# Substitutions in a minibinder against phosphocarrier protein HPr

The target is phosphocarrier protein HPr from an unclassified Planctomycetota bacterium.

Target sequence: MEAKAVVQSAQGLHVRPARIVWENARRFDAEIRIRKGHRDFDVKSIFDIMELDAAKGTELTVRARGADAKKAVNVLVGLIGTDLDAVP

Starting minibinder: NPVPPKDLGPANLPLQKKLMDQIVGLVKEFFDILRAQGIGKGLEVDPEKEAEARAELSKMSTARLKRVRVLAKRFVAEAAKALKAQEEAERNQ

The predicted pose of the binder on its target:
């Protein structure tokens, strides 16, 4: 299962938006990866999430494999495509 | 530190161990700050989660560990700044 998303968080996927993505990803029974350019990140790794640091406007490819793959892709694409810095 | 590295797997294990310990401490501090803000519901570092983090870190090169330490420091600093601003705002209300 795979889909693309464009980062909409005003300051990119750093600190709070990155934590939100990471915390949500941990709930799914799936292997979940994000590709940024030629780099591939394990979304469940807090360390990979720290290194992702994708700026607003960056196109990411979310891939998932497992029982929750469809749900995981749909939720994470939605989070990446939301300005999480504007949400309480 | 003049003590030569112990090689228990990937090269330069004493430096890598020092970096790993520092990163784990920073992640724990980061999660503590998030919980103090009320943001980090369910973010507790129990022994099992710490062991998972250390296993992940043990696979990293020294160069990657150095980058992760810098990033972890940034995450802590931003979280601490946000917590302090939140506490100041609450006092001024």
């Amino acid at each position: 299962m795979e889909a693309k998303a464009v980062v909409q968080s005003a300051q990119g996927l750093h600190v709070r938006p990155a934590r939100i993505v990471w915390e949500n990803a941990r709930r799914f029974d799936a292997e979940i990866r994000i590709r940024k350019g030629h780099r591939d990140f394990d979304v469940k790794s807090i360390f990979d999430i720290m290194e992702l640091d994708a700026a607003k406007g960056t196109e990411l490819t979310v891939r998932a494999r497992g029982a929750d793959a469809k749900k995981a892709v749909n939720v994470l694409v939605g989070l990446i495509g939301t300005d999480l810095d504007a949400v309480p | 530190n003049p003590v030569p590295p112990k090689d228990l797997g990937p090269a330069n294990l004493p430096l890598q161990k020092k970096l790993m310990d520092q990163i784990v401490g920073l992640v724990k501090e980061f999660f503590d700050i998030l919980r103090a803000q009320g943001i980090g519901k369910g973010l507790e570092v129990d022994p099992e989660k710490e062991a998972e983090a250390r296993a992940e870190l043990s696979k990293m090169s020294t160069a990657r560990l150095k980058r992760v330490r810098v990033l972890a420091k940034r995450f802590v600093a931003e979280a601490a700044k946000a917590l302090k601003a939140q506490e100041e705002a609450e006092r001024n209300q």

All structures and binding effects described here are predicted by computation, and none has been measured in a laboratory.

## 1. Glu56→Ile/Leu57→Phe/Glu78→Gln

This mutant scores far below the starting design and is dropped. Originally, binder Glu56 hydrogen-bonds to HPr's Ser45 and, with Leu57 beside it in helix 2, rests against HPr's Phe47. Glu78, in helix 3, meets HPr's Val15. Isoleucine cannot make that hydrogen bond, and phenylalanine may crowd its neighbors, but the mutant has no reliable placement in which to check either idea.

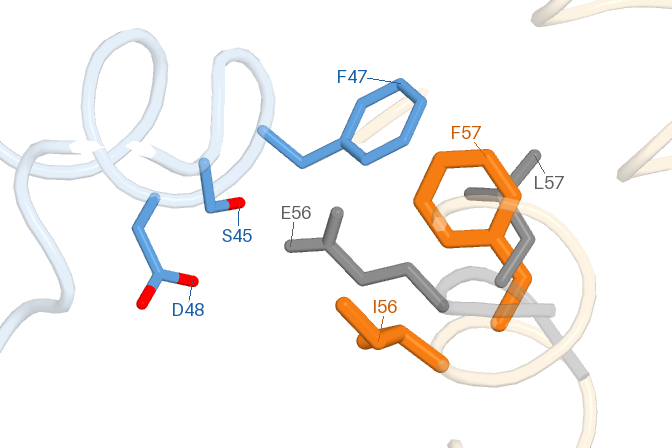
Glu56→Ile/Leu57→Phe overlaid on the earlier pose near HPr's Ser45, Phe47 and Asp48, with old side chains gray, new ones orange and target residues blue. Dashes in these pictures mark polar contacts in a single prediction; the description keeps to bonds found in a majority of the models.

## 2. Glu56→Leu/Arg64→Asp/Phe75→Trp

The modelled interface deteriorates badly, so the starting design stays. In helix 3, binder Arg64 forms salt bridges with HPr's Asp48 and Glu51; aspartate loses both and would bring negative charge to an acidic patch. Leu56 also loses contact, and binder Val68 leaves HPr's Phe47. Trp75 keeps phenylalanine's contacts with HPr's Val15, Ala18 and Met50 and adds Arg19, Ile46 and Ile49, but any benefit is hidden in the combined result.

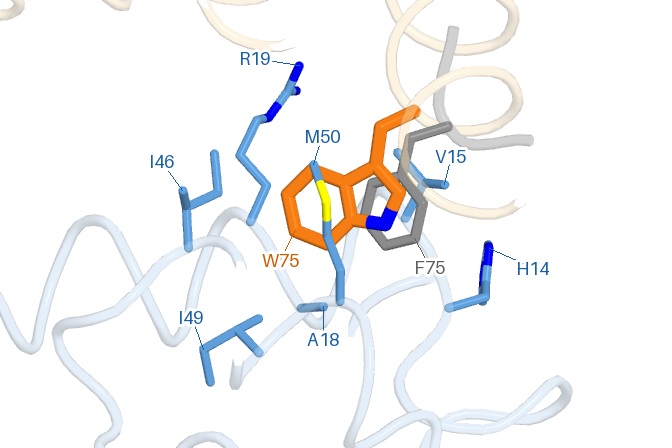
Phe75→Trp among HPr's His14, Val15, Ala18, Arg19, Ile46, Ile49 and Met50.

## 3. Glu56→Arg/Arg67→Ala

Predicted binding is about the same, and the pair is not kept. Binder Arg56 gives up the hydrogen bond to HPr's Ser45, stays against Phe47, and replaces a like-charge encounter with Asp48 with a salt bridge. In helix 3, Ala67 forfeits arginine's salt bridge to HPr's Glu51. Gains and losses may cancel, or none may matter much.

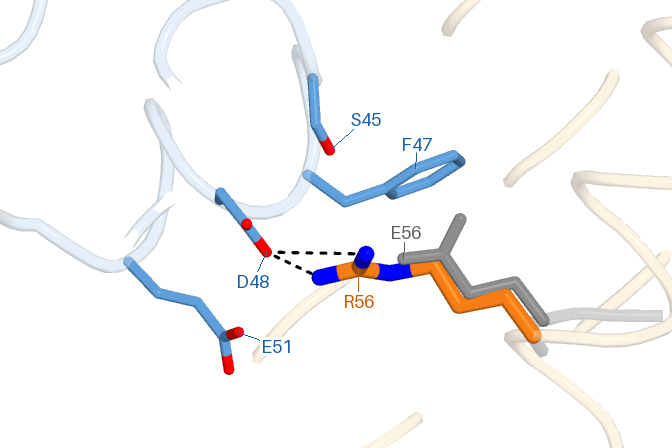
Glu56→Arg near HPr's Ser45, Phe47, Asp48 and Glu51, with the old binder overlaid on the new pose.

## 4. Leu43→Glu

This substitution is expected to make little difference and is left behind. Leu43, in a binder loop, lies against HPr's Trp22, whereas glutamate finds no lasting partner. That hydrophobic contact therefore seems dispensable here.

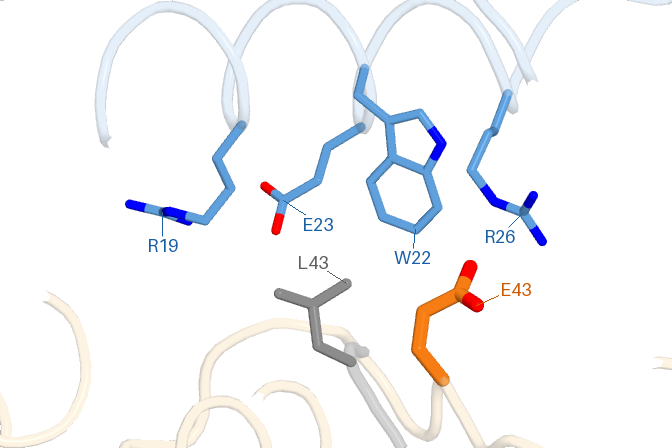
Leu43→Glu near HPr's Arg19, Trp22, Glu23 and Arg26.

## 5. Ile39→Val/Lys41→Pro/Ala79→Thr

The modelled interface improves, making this mutant the best design so far, with all three substitutions carried forward. In the binder loop, Ile39 leans on HPr's Arg19, while the shorter valine only grazes Arg19 and Glu23. Position 41 stays clear of the target, and Thr79 in helix 3 adds a faint contact with HPr's Val15. These contacts hardly explain the gain. Proline might stiffen the loop, but its effect is not isolated.

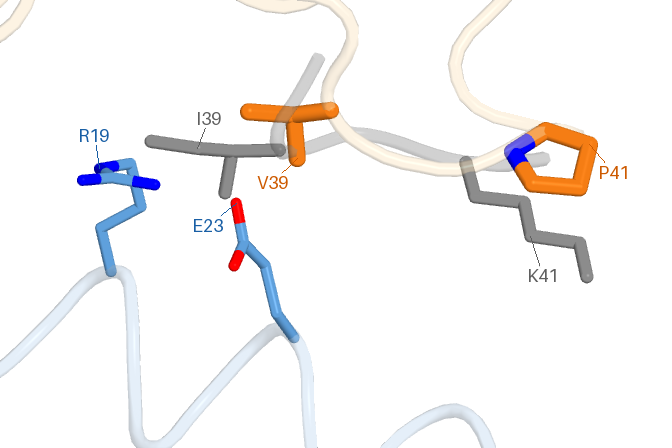
Ile39→Val/Lys41→Pro near HPr's Arg19 and Glu23, with the old binder overlaid on the new pose.

## 6. Phe30→Tyr

Adding this hydroxyl is predicted to strengthen binding, and Tyr30 joins the best design so far. In that design's predecessor, Phe30 of helix 1 sits against HPr's Arg19 and Ile46. Tyrosine only brushes these and Val15, while binder Val39 settles more firmly against Arg19. A more polar ring may suit this partly charged surface, though the contacts offer no clear explanation.

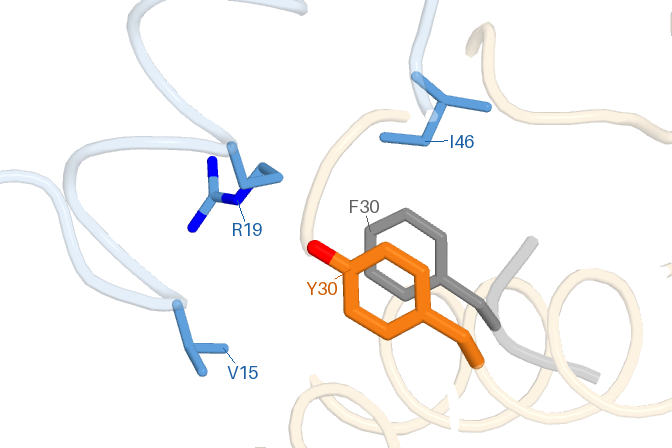
Phe30→Tyr beside HPr's Val15, Arg19 and Ile46.

## 7. Arg64→Met/Val68→Pro

By the model, this mutant is far less likely to bind, and it is discarded. It cannot be placed on HPr with confidence. Methionine lacks the charge that pairs binder Arg64 with HPr's Asp48 and Glu51. Proline lacks a backbone amide hydrogen and may distort helix 3 just where Val68 meets HPr's Phe47 and Glu51. Either could be responsible.

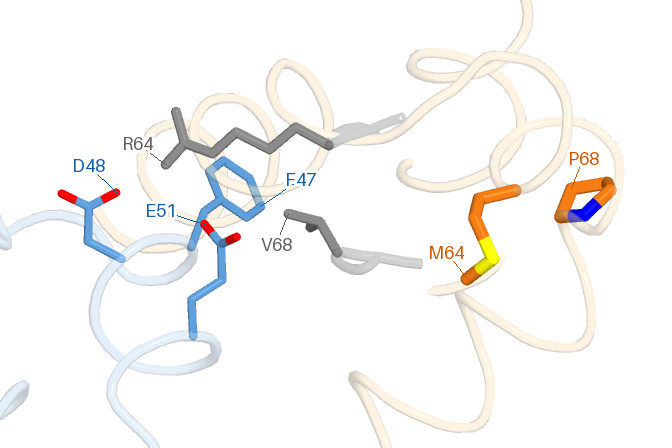
Arg64→Met/Val68→Pro overlaid on the earlier pose near HPr's Phe47, Asp48 and Glu51.

## 8. Phe31→Leu/Arg64→Leu/Arg74→Asn

These substitutions are expected to hurt severely, and none is retained. Beforehand, binder Phe31 in helix 1 contacts HPr's Trp22, Arg64 holds its two salt bridges, and Arg74 in helix 3 just reaches HPr's Val15 and Asp53. The mutant yields no trustworthy pose. Losing the charge at 64 is a recurring suspect, although it again comes with other changes.

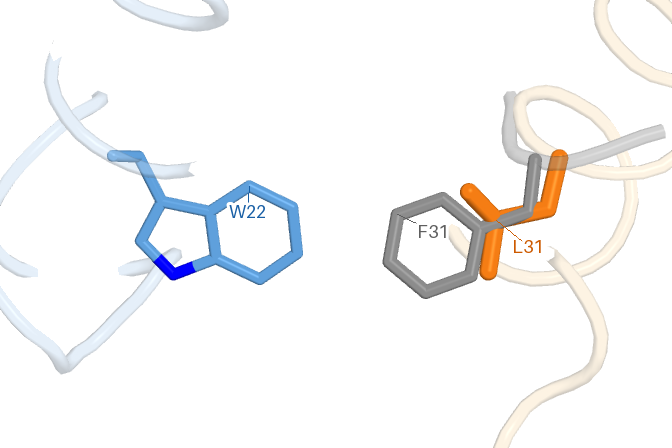
Phe31→Leu overlaid on the earlier pose beside HPr's Trp22.

## 9. Leu43→Ala/Leu57→Tyr/Glu78→Ala

The mutant scores far below the best design so far and is set aside. Binder Ala43 loses HPr's Trp22 and only skims Arg26, while Tyr57 and Ala78 still meet HPr's Phe47 and Val15, respectively. The binder also sits differently: its Ile23 leaves HPr's Phe47, its Val39 leaves Arg19, and helix 1 picks up contacts with Ile46 and Met50. Since glutamate is tolerated at 43, the bulky ring at 57 is a plausible cause, though position 78 could also contribute.

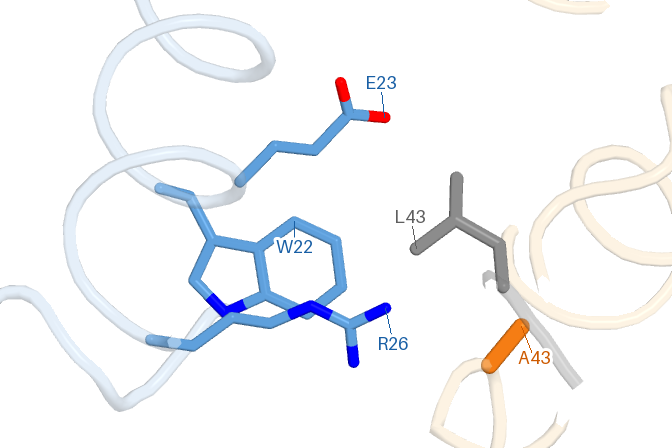
Leu43→Ala near HPr's Trp22, Glu23 and Arg26.

## 10. Val68→Ile

The modelled interface is essentially unchanged, so valine stays. Both side chains contact HPr's Phe47 and Glu51 from helix 3. There appears to be room for one more carbon, but it reaches no new partner.

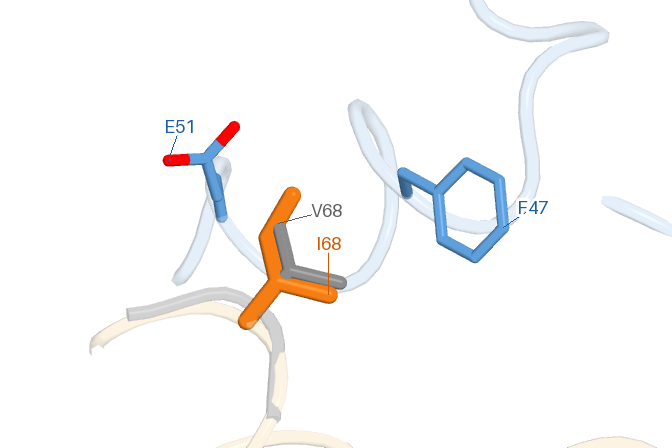
Val68→Ile against HPr's Phe47 and Glu51.

## 11. Phe31→Leu/Met60→Ile

Together these are predicted to weaken binding, and neither is adopted. Binder Leu31 still meets HPr's Trp22, though without an aromatic ring. Ile60, in the loop before helix 3, loses methionine's contact with HPr's Phe47, perhaps because it is shorter and branched. Binder Arg64 also comes near HPr's like-charged Arg39. The damage cannot be assigned to one substitution.

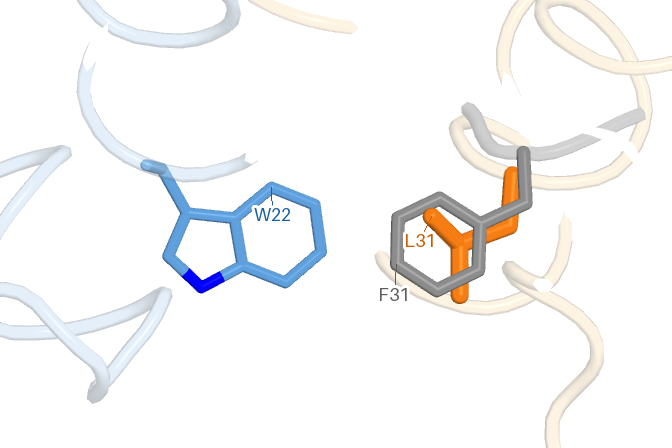
Phe31→Leu beside HPr's Trp22.

## 12. Ala72→Arg

This single substitution is expected to hurt greatly and is rejected. Binder Ala72, in helix 3, sits directly against HPr's Met50. With arginine, the model finds no dependable binding arrangement, probably because a long, charged side chain cannot fit a snug hydrophobic spot.

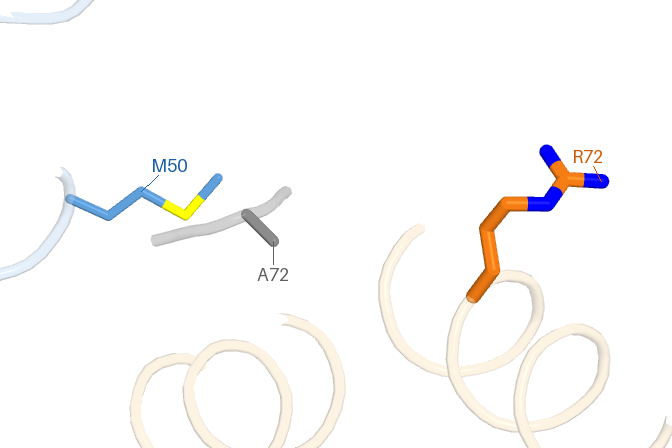
Ala72→Arg overlaid on the earlier pose beside HPr's Met50.

## 13. Pro47→Ala/Leu71→Lys

By the model, this mutant is more likely to bind, and it becomes the best design so far. Binder Leu71, in helix 3, contacts HPr's Met50 and Glu51. Lysine keeps Met50, presumably through its hydrocarbon stem, and adds a salt bridge to HPr's Asp53. Elsewhere, binder Leu43 gains HPr's Arg26, binder Lys49 moves away from that same positive charge, and binder Arg67 loses its bridge to Glu51. The new salt bridge is an attractive explanation, but position 47 in helix 2, which touches the target in neither design, could contribute through the fold.

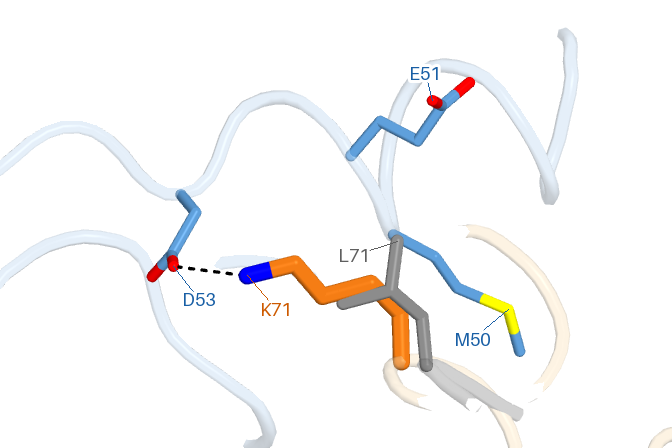
Leu71→Lys beside HPr's Met50, Glu51 and Asp53.

## 14. Arg64→His

Histidine is predicted to weaken binding, so arginine remains. Binder Arg64 bridges HPr's Asp48 and Glu51, despite lying near HPr's Arg39. Shorter and mostly uncharged, histidine manages only a hydrogen bond to Glu51. New contacts from binder Tyr30 to HPr's Met50 and from Lys71 to Glu51 do not compensate. Because this substitution is made alone, it is the clearest evidence for the value of Arg64.

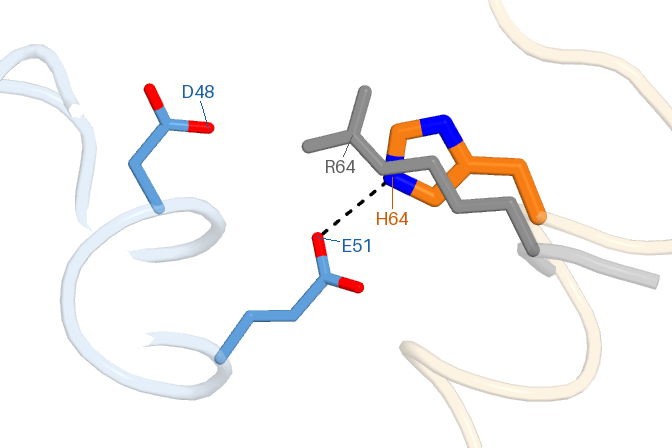
Arg64→His near HPr's Asp48 and Glu51.

## 15. Gln16→Arg/Val68→Ile/Val70→Thr

This mutant scores about level with the best design so far and is not carried forward. Binder positions 16 in helix 1 and 70 in helix 3 make no stable contact with HPr before or after. Ile68 again matches valine's contacts with HPr's Phe47 and Glu51. Binder Leu43 slips off HPr's Arg26 at no evident cost.

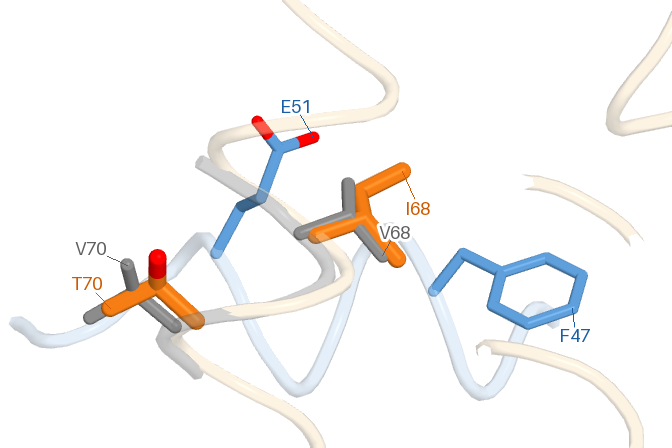
Val68→Ile/Val70→Thr with HPr's Phe47 and Glu51.

## 16. Leu43→Gln/Ala53→Ser/Arg64→Ile

The modelled interface deteriorates sharply, and the mutant is dropped. Binder Gln43 loses HPr's Trp22 and Arg26. Ser53, in helix 2, keeps alanine's contact with HPr's Phe47 but puts a polar group beside the ring. Ile64 loses both salt bridges, and binder Arg67 steps in to pair with HPr's Glu51 without rescuing the design. Position 64 is a likely contributor, though the drop is larger than with histidine and the other substitutions may share the blame.

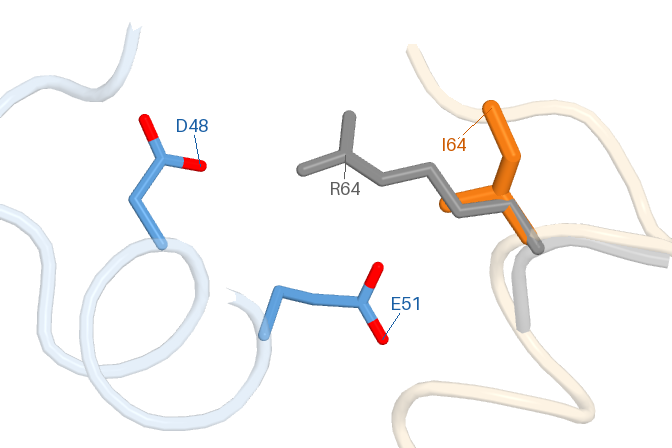
Arg64→Ile near HPr's Asp48 and Glu51.

## The best design and what HPr wants from a binder

The best design overall is mutant 13, which carries Phe30→Tyr/Ile39→Val/Lys41→Pro/Pro47→Ala/Leu71→Lys/Ala79→Thr. It scores far above the starting design, and its interface is predicted with confidence.

Final minibinder: NPVPPKDLGPANLPLQKKLMDQIVGLVKEYFDILRAQGVGPGLEVDAEKEAEARAELSKMSTARLKRVRVKAKRFVAETAKALKAQEEAERNQ

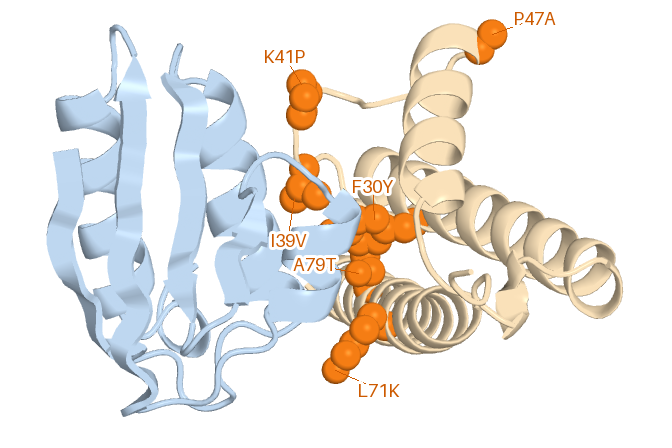
The whole final complex, with HPr pale blue, the binder pale orange and side chains that differ from the start as orange spheres.

The predictions favor a hydrophobic cradle for HPr's Phe47, formed by binder Ile23, Val27, Ala53, Leu57, Met60 and Val68, with Glu56 at its rim hydrogen-bonding to HPr's Ser45. Isoleucine serves equally well at 68. Binder Ala72 and Phe75 cover HPr's Met50, with Phe75 also reaching Val15 and Ala18, while Phe31 and Leu34 meet HPr's Trp22 and Arg19, respectively. Tyrosine is preferred to phenylalanine at 30.

HPr's acidic residues appear to want long, positive side chains: binder Arg64 for Asp48 and Glu51 and, less certainly, Lys71 for Asp53. The contacts of binder Leu43 and Arg67 seem more expendable.

The predictions argue most directly against replacing Arg64 or putting a large, charged residue at 72. Aromatic rings at 57, proline at 68, leucine at 31 and isoleucine at 60 also look risky, although each is seen only alongside other substitutions.